# Replacements in a minibinder against the ATP synthase epsilon chain

The binder covers a surface made mostly of strands on the ATP synthase epsilon chain from Alphaproteobacteria, where nonpolar side chains lie among small polar and charged ones. The binder has 74 residues and meets this surface with its second and third helices. The structures here are models, so every effect on binding is a prediction, not a measurement.

Target sequence: MENKTNFELITPSQRMISQEVEMVVIPGSEGHFGVLPLHAHTLSTLNRGIVTLYESGSSIDNVIIDGGIADVTPSNCSILVERAENLNELKQSEIQNRLNNFKSKEKSFENPAEEKANSDEIDWLEFVLSKIKD

Starting binder sequence: DEEEIIEELAEAFAELEEDDDGESEEIRELRRTIARAARYVLRFKDSRVDDGYYEYLVRHLIRIIRRFLRRRKR

A model of the two together, with the target as the first chain:
């Protein structure tokens, strides 16, 4: 539709969002930018930050992402992200429990890559919690 | 056919990794990000929840890689 663009938020495990929106604001590498219908073809890197979906002038959804790729066309905006949490649907206690579990494993890995992956999850979940607490 | 689409991703990924001395810093960052995503998807081949979603994800990545390669000003 001319008034809407199709938005998809894609993670390695699932397509988290798929819907038409009037606008989406995404955290591009050089700052947040708005995607409206008929947006020019754009392929860009995304920073850690918040994706906001808009309908009728109002924010209808907010998703925290941990970087990724935006593939924008005049009728479609697909973002592929490594990690995402929907601010409107997440449960703080579940995020806190996940964080506690990763923290309990700190310094227990022999493989440095696994220890770094664990630390990256901790940093991510702490960022997510900071956005919930305002 | 899953084997065909995975081979197609591997071919696109190999082309993505070809050396490009003239890349700007912005384009290099984009290439690294796309490459990281492709490696992630290839690692999830055996453990993912839904074969249909995996194929969708692979096709999406192929499209992204091909659009990136066209941006190199063939």
């Amino acid at each position: 539709m001319e008034n809407k663009t199709n938005f998809e938020l894609i993670t390695p495990s699932q397509r988290m969002i798929s819907q038409e929106v009037e606008m989406v604001v995404i955290p591009g590498s050089e700052g947040h930018f708005g995607v409206l219908p008929l947006h020019a073809h754009t392929l860009s890197t995304l920073n850690r930050g918040i994706v906001t979906l808009y309908e009728s002038g109002s924010s209808i959804d907010n998703v925290i992402i941990d970087g990724g790729i935006a593939d924008v066309t005049p009728s479609n905006c697909s973002i592929l992200v490594e990690r995402a949490e929907n601010l409107n649907e997440l449960k703080q206690s579940e995020i806190q429990n996940r964080l506690n579990n990763f923290k309990s494993k700190e310094k227990s890995f022999e493989n440095p890559a696994e220890e770094k992956a664990n630390s990256d999850e901790i940093d991510w979940l702490e960022f997510v919690l900071s956005k919930i607490k305002d | 056919d899953e084997e065909e689409i995975i081979e197609e991703l591997a071919e696109a990924f190999a082309e993505l990794e070809e050396d490009d001395d003239g890349e700007s810093e912005e384009i290099r960052e984009l290439r690294r990000t796309i490459a990281r995503a492709a490696r992630y998807v290839l690692r999830f081949k055996d453990s993912r929840v839904d074969d249909g979603y995996y194929e969708y994800l692979v096709r999406h990545l192929i499209r992204i890689i091909r659009r990136f390669l066209r941006r190199r000003k063939r």

At the start, binder helix 2 lies along target Leu43 to Thr45, Gly68 and Ile69, and reaches Glu82. Helix 3 covers the target's Ile10 to Arg15 segment, along with Glu8, Leu43, Asp71 and Leu80. All replacements are in the binder, and each variant is built on the best design so far.

## p.Arg67Lys

The replacement under evaluation is p.Arg67Lys, and the resulting binder is predicted to be tighter than the starting design. In helix 3, Arg67 forms a salt bridge with target Asp71. Lysine keeps that bridge, rests against target Leu43 and hydrogen-bonds to the backbone of target Thr42 and Val72. Its compact charged tip seems to fit this polar site better. The replacement is kept.

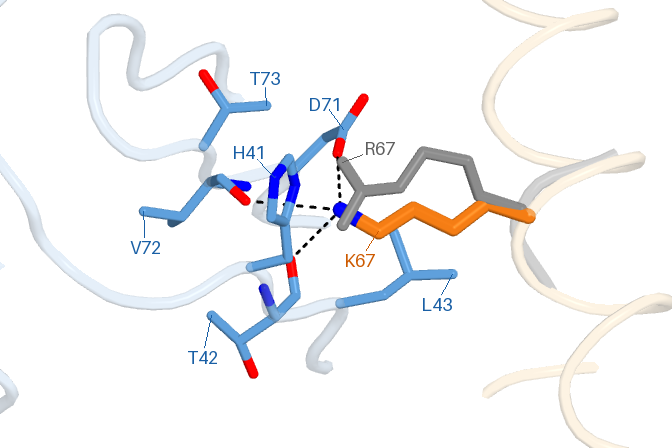
Close-up of p.Arg67Lys near target Thr42, Leu43, Asp71 and Val72, with the old side chain gray, the new one orange and target residues blue. Here and below, any dashes link polar atoms that lie close in one sampled model; the discussion ignores those that don't recur across predictions.

## p.Leu30Ile and p.Arg71Lys

Against the best design so far, p.Leu30Ile with p.Arg71Lys likely loses heavily on predicted binding. Leu30 in helix 2 sits against target Leu43 and Ser44, while Arg71 in helix 3 only grazes target Leu43. The variant cannot be placed reliably on the target. Isoleucine branches closer to the backbone and may fit poorly, but the two effects cannot be separated.

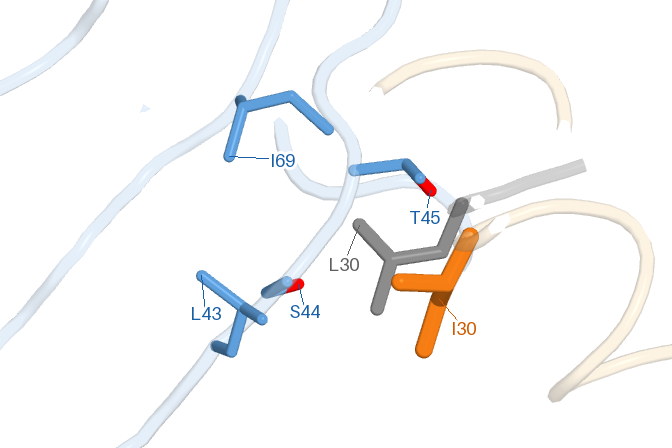
Position 30 with p.Leu30Ile, beside target Leu43, Ser44, Thr45 and Ile69.

## p.Thr33Ala and p.Leu69Glu

After p.Thr33Ala and p.Leu69Glu, the binder is expected to gain affinity over the best design so far. Thr33 in helix 2 presses against target Gly68 and Ile69; alanine only brushes these and target Thr45. Position 69 has no lasting contact either way, and binder His60 loses its packing with target Ile10. The contacts do not explain the gain, though alanine generally favors helices. Both replacements carry forward.

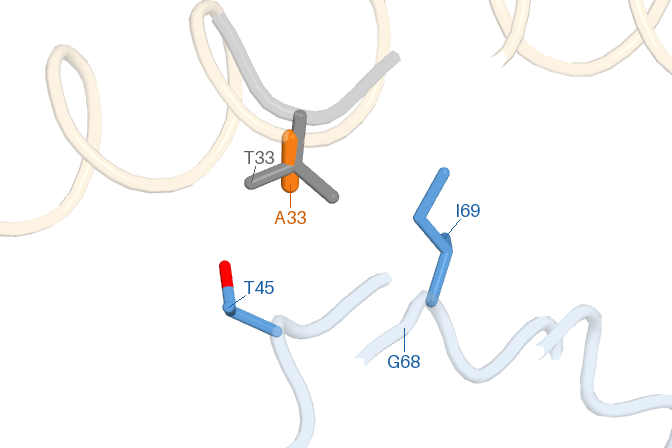
The site of p.Thr33Ala, facing target Thr45, Gly68 and Ile69.

## p.His60Phe, p.Leu61Met and p.Arg63Tyr

Swapped into the best design so far, p.His60Phe, p.Leu61Met and p.Arg63Tyr boost predicted binding. All lie in helix 3. Phe60 trades histidine's hydrogen bond to target Ser78 for packing against target Ile10, Ser78 and Leu80. Met61 meets target Leu80, as leucine does. Arg63 by now has no stable partner, whereas Tyr63 lies against target Asp71 and hydrogen-bonds to it. Better coverage of nonpolar surface plausibly helps, but the credit belongs to the set, which is kept.

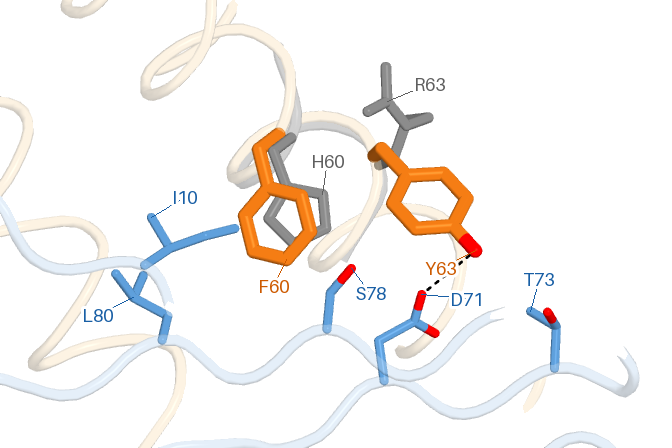
Close-up of p.His60Phe and p.Arg63Tyr with target Ile10, Asp71, Ser78 and Leu80.

## p.Phe44Val and p.Tyr53Asp

When introduced together, p.Phe44Val and p.Tyr53Asp severely impair modeled binding. Phe44 in helix 2 covers target Pro12 and Ser13. Tyr53 in helix 3 lies along target Ser13 to Arg15 and hydrogen-bonds to the backbone of target Thr11 and Gln14. With both rings gone, no dependable bound arrangement emerges. The shorter side chains probably cannot span this loop and its flanking strands.

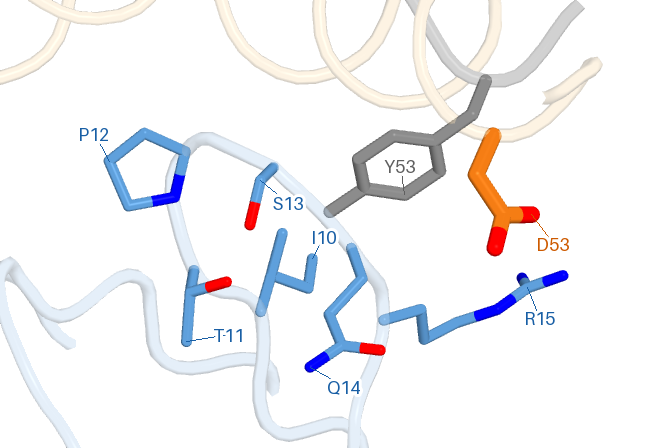
Position 53 with p.Tyr53Asp, alongside target Ile10 to Arg15.

## p.Glu29Ala, p.Tyr56Ile and p.Leu57Arg

Per the model, p.Glu29Ala, p.Tyr56Ile and p.Leu57Arg together probably impair recognition of the target greatly. Glu29 in helix 2 only skims target Ser29 and Thr45. In helix 3, Tyr56 hydrogen-bonds to target Glu8 and contacts target Ile10 and Arg15, while Leu57 rests on target Pro12. The variant's placement is uncertain. Losing the tyrosine and putting a charge against proline are both plausible causes.

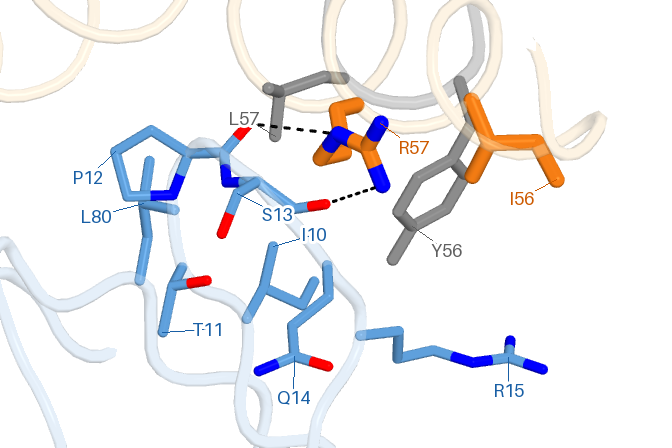
Close-up of p.Leu57Arg and p.Tyr56Ile near target Ile10, Pro12 and Arg15.

## p.Leu30Asn

Here p.Leu30Asn is evaluated alone, and the result is predicted to be a much looser binder than the best design so far. Leucine's contact with target Leu43 and Ser44 gives way to a complex that cannot be modeled with confidence. Asparagine is similar in shape but polar, which suggests that this spot needs a hydrophobic side chain.

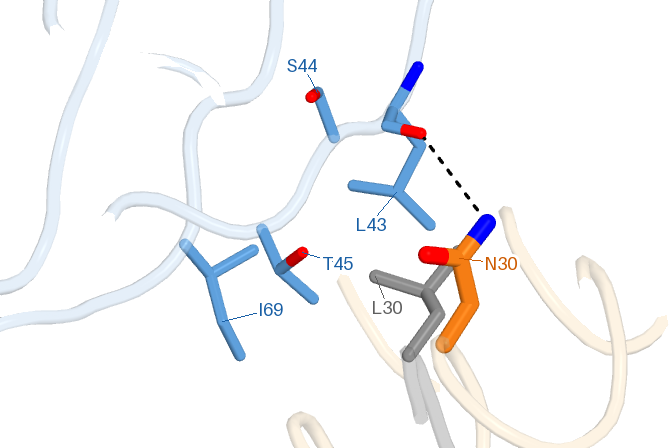
The site of p.Leu30Asn, opposite target Leu43, Ser44 and Thr45.

## p.Asp20Gly, p.Phe44Trp and p.Gly52Asp

Against the best design so far, the combination of p.Asp20Gly, p.Phe44Trp and p.Gly52Asp likely ties on predicted binding. Loop position 20 and helix 3 position 52 have no persistent target contact before or after. Trp44 keeps phenylalanine's packing with target Pro12 and Ser13 and adds a hydrogen bond to the Pro12 backbone, while binder Val49 loses target Ser13. The larger ring appears tolerated, but the set is not adopted.

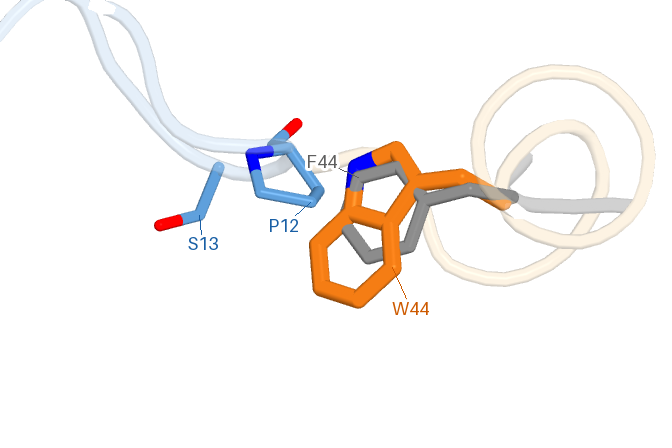
Close-up of p.Phe44Trp beside target Pro12 and Ser13.

## p.Tyr40Thr and p.Phe68His

After p.Tyr40Thr and p.Phe68His, the binder is expected to show a large loss of affinity. Tyr40 in helix 2 leans on target Glu82, whereas the shorter threonine touches target Pro12 instead. Position 68 in helix 3 just brushes target Leu43 with either ring. Lost reach toward Glu82 may matter, as may the greater polarity of histidine; neither is isolated.

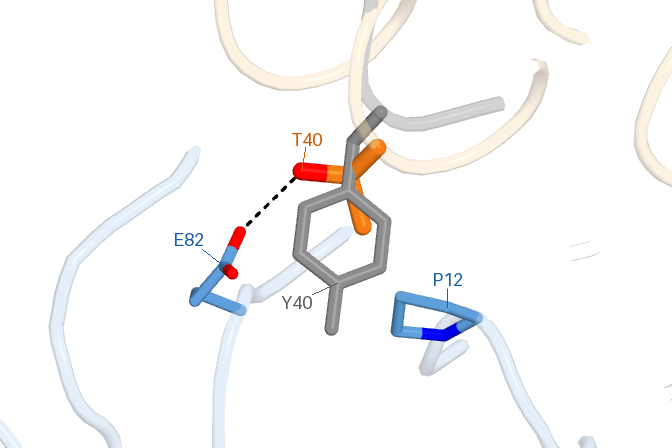
Position 40 with p.Tyr40Thr, near target Pro12 and Glu82.

## p.Tyr63Phe and p.Lys67Tyr

Swapped into the best design so far, p.Tyr63Phe and p.Lys67Tyr sharply weaken predicted binding. Without a hydroxyl, Phe63 loses the hydrogen bond to target Asp71 and scarcely touches it. Tyr67 lies against target His41 and Leu43 but cannot make lysine's salt bridge to Asp71. Binder Phe60 also loses target Leu80, and binder Arg71 its hydrogen bond to the target Leu43 backbone. Stripping the acid of both polar partners may be the main cost.

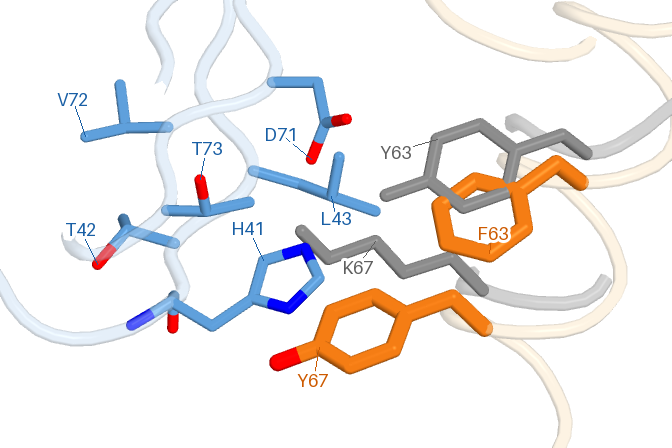
Close-up of p.Lys67Tyr and p.Tyr63Phe around target His41, Leu43 and Asp71.

## p.Leu30Trp and p.Phe60Gln

When introduced into this binder, p.Leu30Trp and p.Phe60Gln greatly impair computed binding. The model settles on no convincing complex. Tryptophan may be too bulky for leucine's place against target Leu43 and Ser44, and polar glutamine seems a poor substitute for the ring over target Ile10, Ser78 and Leu80. Either could account for the loss.

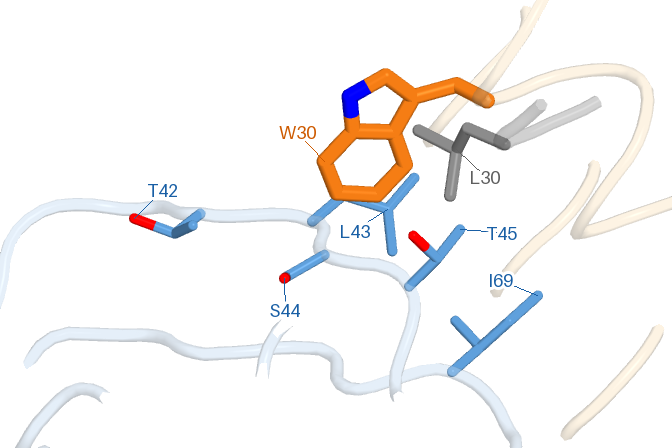
The site of p.Leu30Trp, beside target Leu43, Ser44, Thr45 and Ile69.

## p.Leu30Arg

Per the model, p.Leu30Arg probably does serious harm to recognition of the target. Arginine still meets target Leu43 and even hydrogen-bonds to its backbone, but loses leucine's contact with target Ser44. Binder Arg71 gives up its own bond to that backbone, and binder Val49 loses target Ser13. The new bond apparently cannot compensate for placing a long, charged residue in a site suited to leucine.

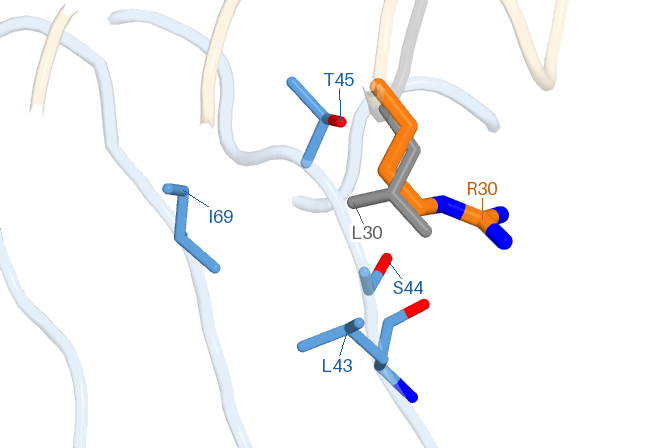
Position 30 with p.Leu30Arg, facing target Leu43, Ser44 and Thr45.

## p.Ala33Phe and p.Phe44Met

The pair under evaluation is p.Ala33Phe with p.Phe44Met, and the resulting binder is predicted to be far looser than the best design so far. Phe33 presses on target Gly68 and Ile69, which alanine hardly touches. Met44 retains target Pro12 but loses Ser13, and binder Tyr40 parts from target Glu82. A ring at position 33 may prop helix 2 away from the surface, although losing the ring at 44 could also explain the result.

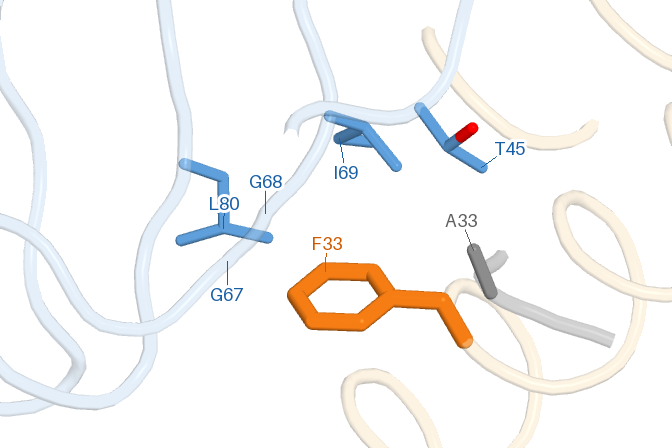
Close-up of p.Ala33Phe against target Thr45, Gly68 and Ile69.

## p.Tyr40Leu and p.Arg71Leu

Against the best design so far, p.Tyr40Leu with p.Arg71Leu likely wins on predicted binding. Leu40 preserves tyrosine's contact with target Glu82. Leu71 exchanges arginine's hydrogen bond to the target Leu43 backbone for packing against that residue. Binder Met61 gains target Ile69, while binder Val49 loses target Ser13. More nonpolar cover around Leu43 and Ile69 may underlie the pair's gain, and both replacements are kept.

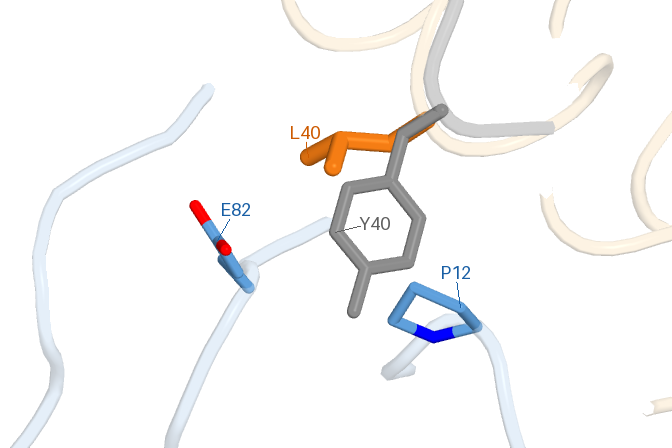
The site of p.Tyr40Leu, near target Pro12 and Glu82.

## p.Phe44Trp and p.Arg48Gly

After p.Phe44Trp and p.Arg48Gly, the binder is expected to lose affinity relative to the best design so far. Tryptophan covers target Pro12 and Ser13 as phenylalanine does, this time without a backbone hydrogen bond, and binder Met61 loses target Ile69. Loop position 48 holds no steady contact in either form. Glycine may loosen the loop, but the contacts leave the cause unsettled.

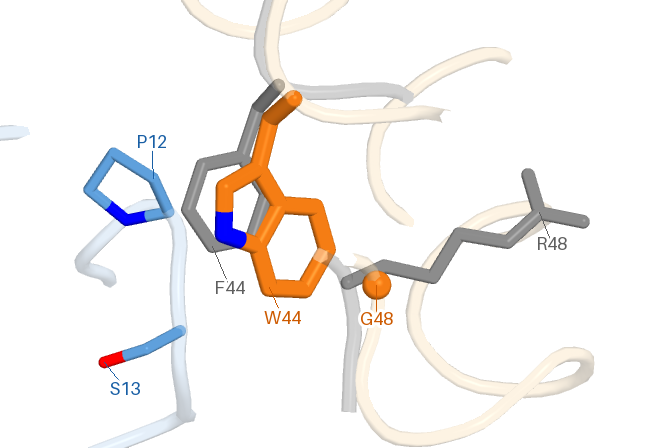
Close-up of p.Phe44Trp and p.Arg48Gly with target Pro12 and Ser13.

## p.Ala38Val and p.Phe44Trp

Swapped into the best design so far, p.Ala38Val and p.Phe44Trp leave predicted binding about the same. Position 38 in helix 2 makes no lasting target contact. Trp44 keeps the packing with target Pro12 and Ser13 and bonds to the Pro12 backbone, and binder Tyr53 adds a bond to the target Arg15 backbone. Binder Glu29 loses target Thr45, and binder Met61 loses target Leu80. These shifts may cancel, and the pair is not adopted.

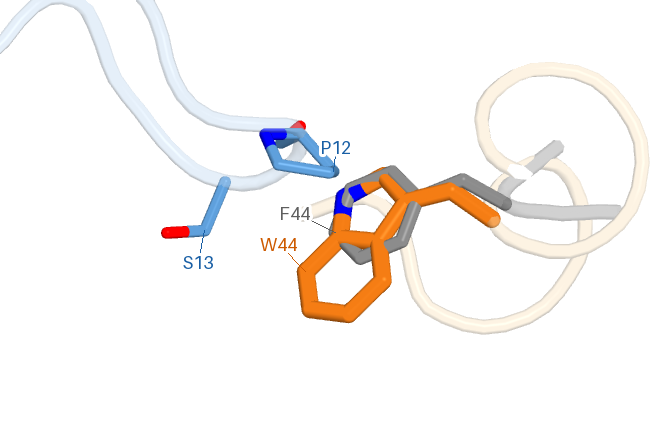
Position 44 with p.Phe44Trp, next to target Pro12 and Ser13.

## p.Tyr56Val, p.Phe60Gln and p.Tyr63Phe

When introduced together, p.Tyr56Val, p.Phe60Gln and p.Tyr63Phe drastically impair modeled binding. The variant has no trustworthy position on the target. It removes both rings that meet target Ile10, along with the hydroxyls that bond to target Glu8 and Asp71. Helix 3 probably loses too much of its contact face at once.

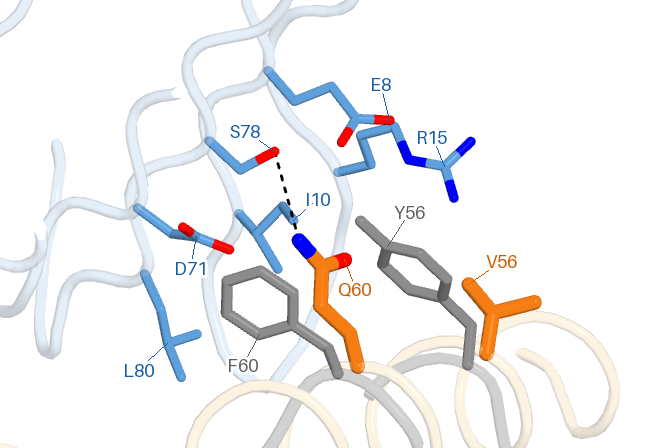
Close-up of p.Phe60Gln and p.Tyr56Val near target Glu8, Ile10, Arg15 and Leu80.

## p.Ile34Val and p.Tyr63Phe

Per the model, p.Ile34Val with p.Tyr63Phe probably leaves recognition of the target intact. In helix 2, Val34 only grazes target Ile69, which isoleucine contacts fully. Phe63 again loses the hydrogen bond and most contact with target Asp71. Binder Glu29 loses target Thr45, and binder Met61 loses target Ile69 and Leu80. The contacts do not explain the tie, but it suggests that the Tyr63 hydroxyl is dispensable while Lys67 remains. Neither replacement is kept.

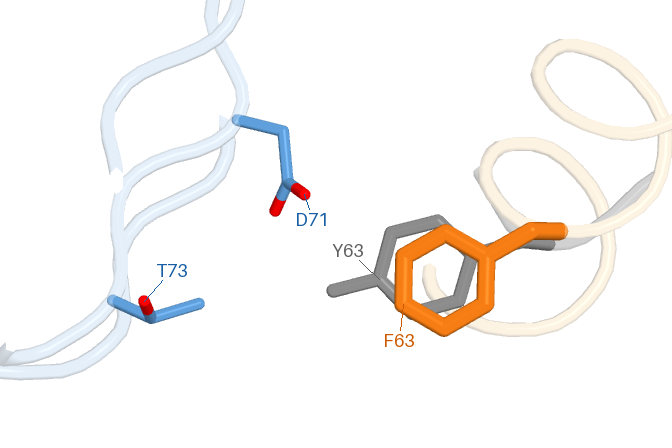
The site of p.Tyr63Phe, beside target Asp71 and Thr73.

## The resulting design

The best design overall carries p.Thr33Ala, p.Tyr40Leu, p.His60Phe, p.Leu61Met, p.Arg63Tyr, p.Arg67Lys, p.Leu69Glu and p.Arg71Leu. It is predicted to bind far better than the start, and its interface is modeled with confidence. Binder Arg36 forms a salt bridge with target Glu82, while binder Glu26 remains close to the like-charged target Glu30.

Final binder sequence: DEEEIIEELAEAFAELEEDDDGESEEIRELRRAIARAARLVLRFKDSRVDDGYYEYLVRFMIYIIRKFERLRKR

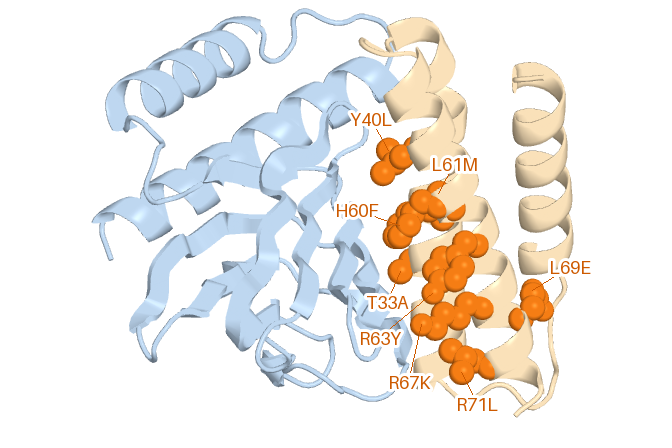
The whole final complex, with the target pale blue, the binder pale orange and side chains that differ from the start as orange spheres.

## What the predictions favor on this target

On helix 2, the predictions favor leucine at binder position 30, against target Leu43 and Ser44. Asparagine and arginine each fare badly there alone, and isoleucine and tryptophan appear only in poor variants. The better designs also have a small residue at 33, leucine at 40 beside target Glu82, and an aromatic ring at 44 over target Pro12 and Ser13, where tryptophan shows no advantage over phenylalanine.

On helix 3, they favor keeping binder Tyr53, Tyr56, Leu57 and Phe60 across the target's Glu8 to Arg15 segment and Leu80, although the evidence comes from grouped replacements. Nonpolar binder residues at 61, 64 and 71 cover target Leu43, Ile69 and Leu80. Target Asp71 is best served by lysine at binder position 67, with a ring at 63 whose hydroxyl seems optional.

The predictions argue against polar or charged residues at the binder's hydrophobic contacts, shrinking the aromatics around target Ile10 and Pro12, and leaving target Asp71 without a polar partner. An extra hydrogen bond is not enough to justify a replacement that disturbs the packing around it.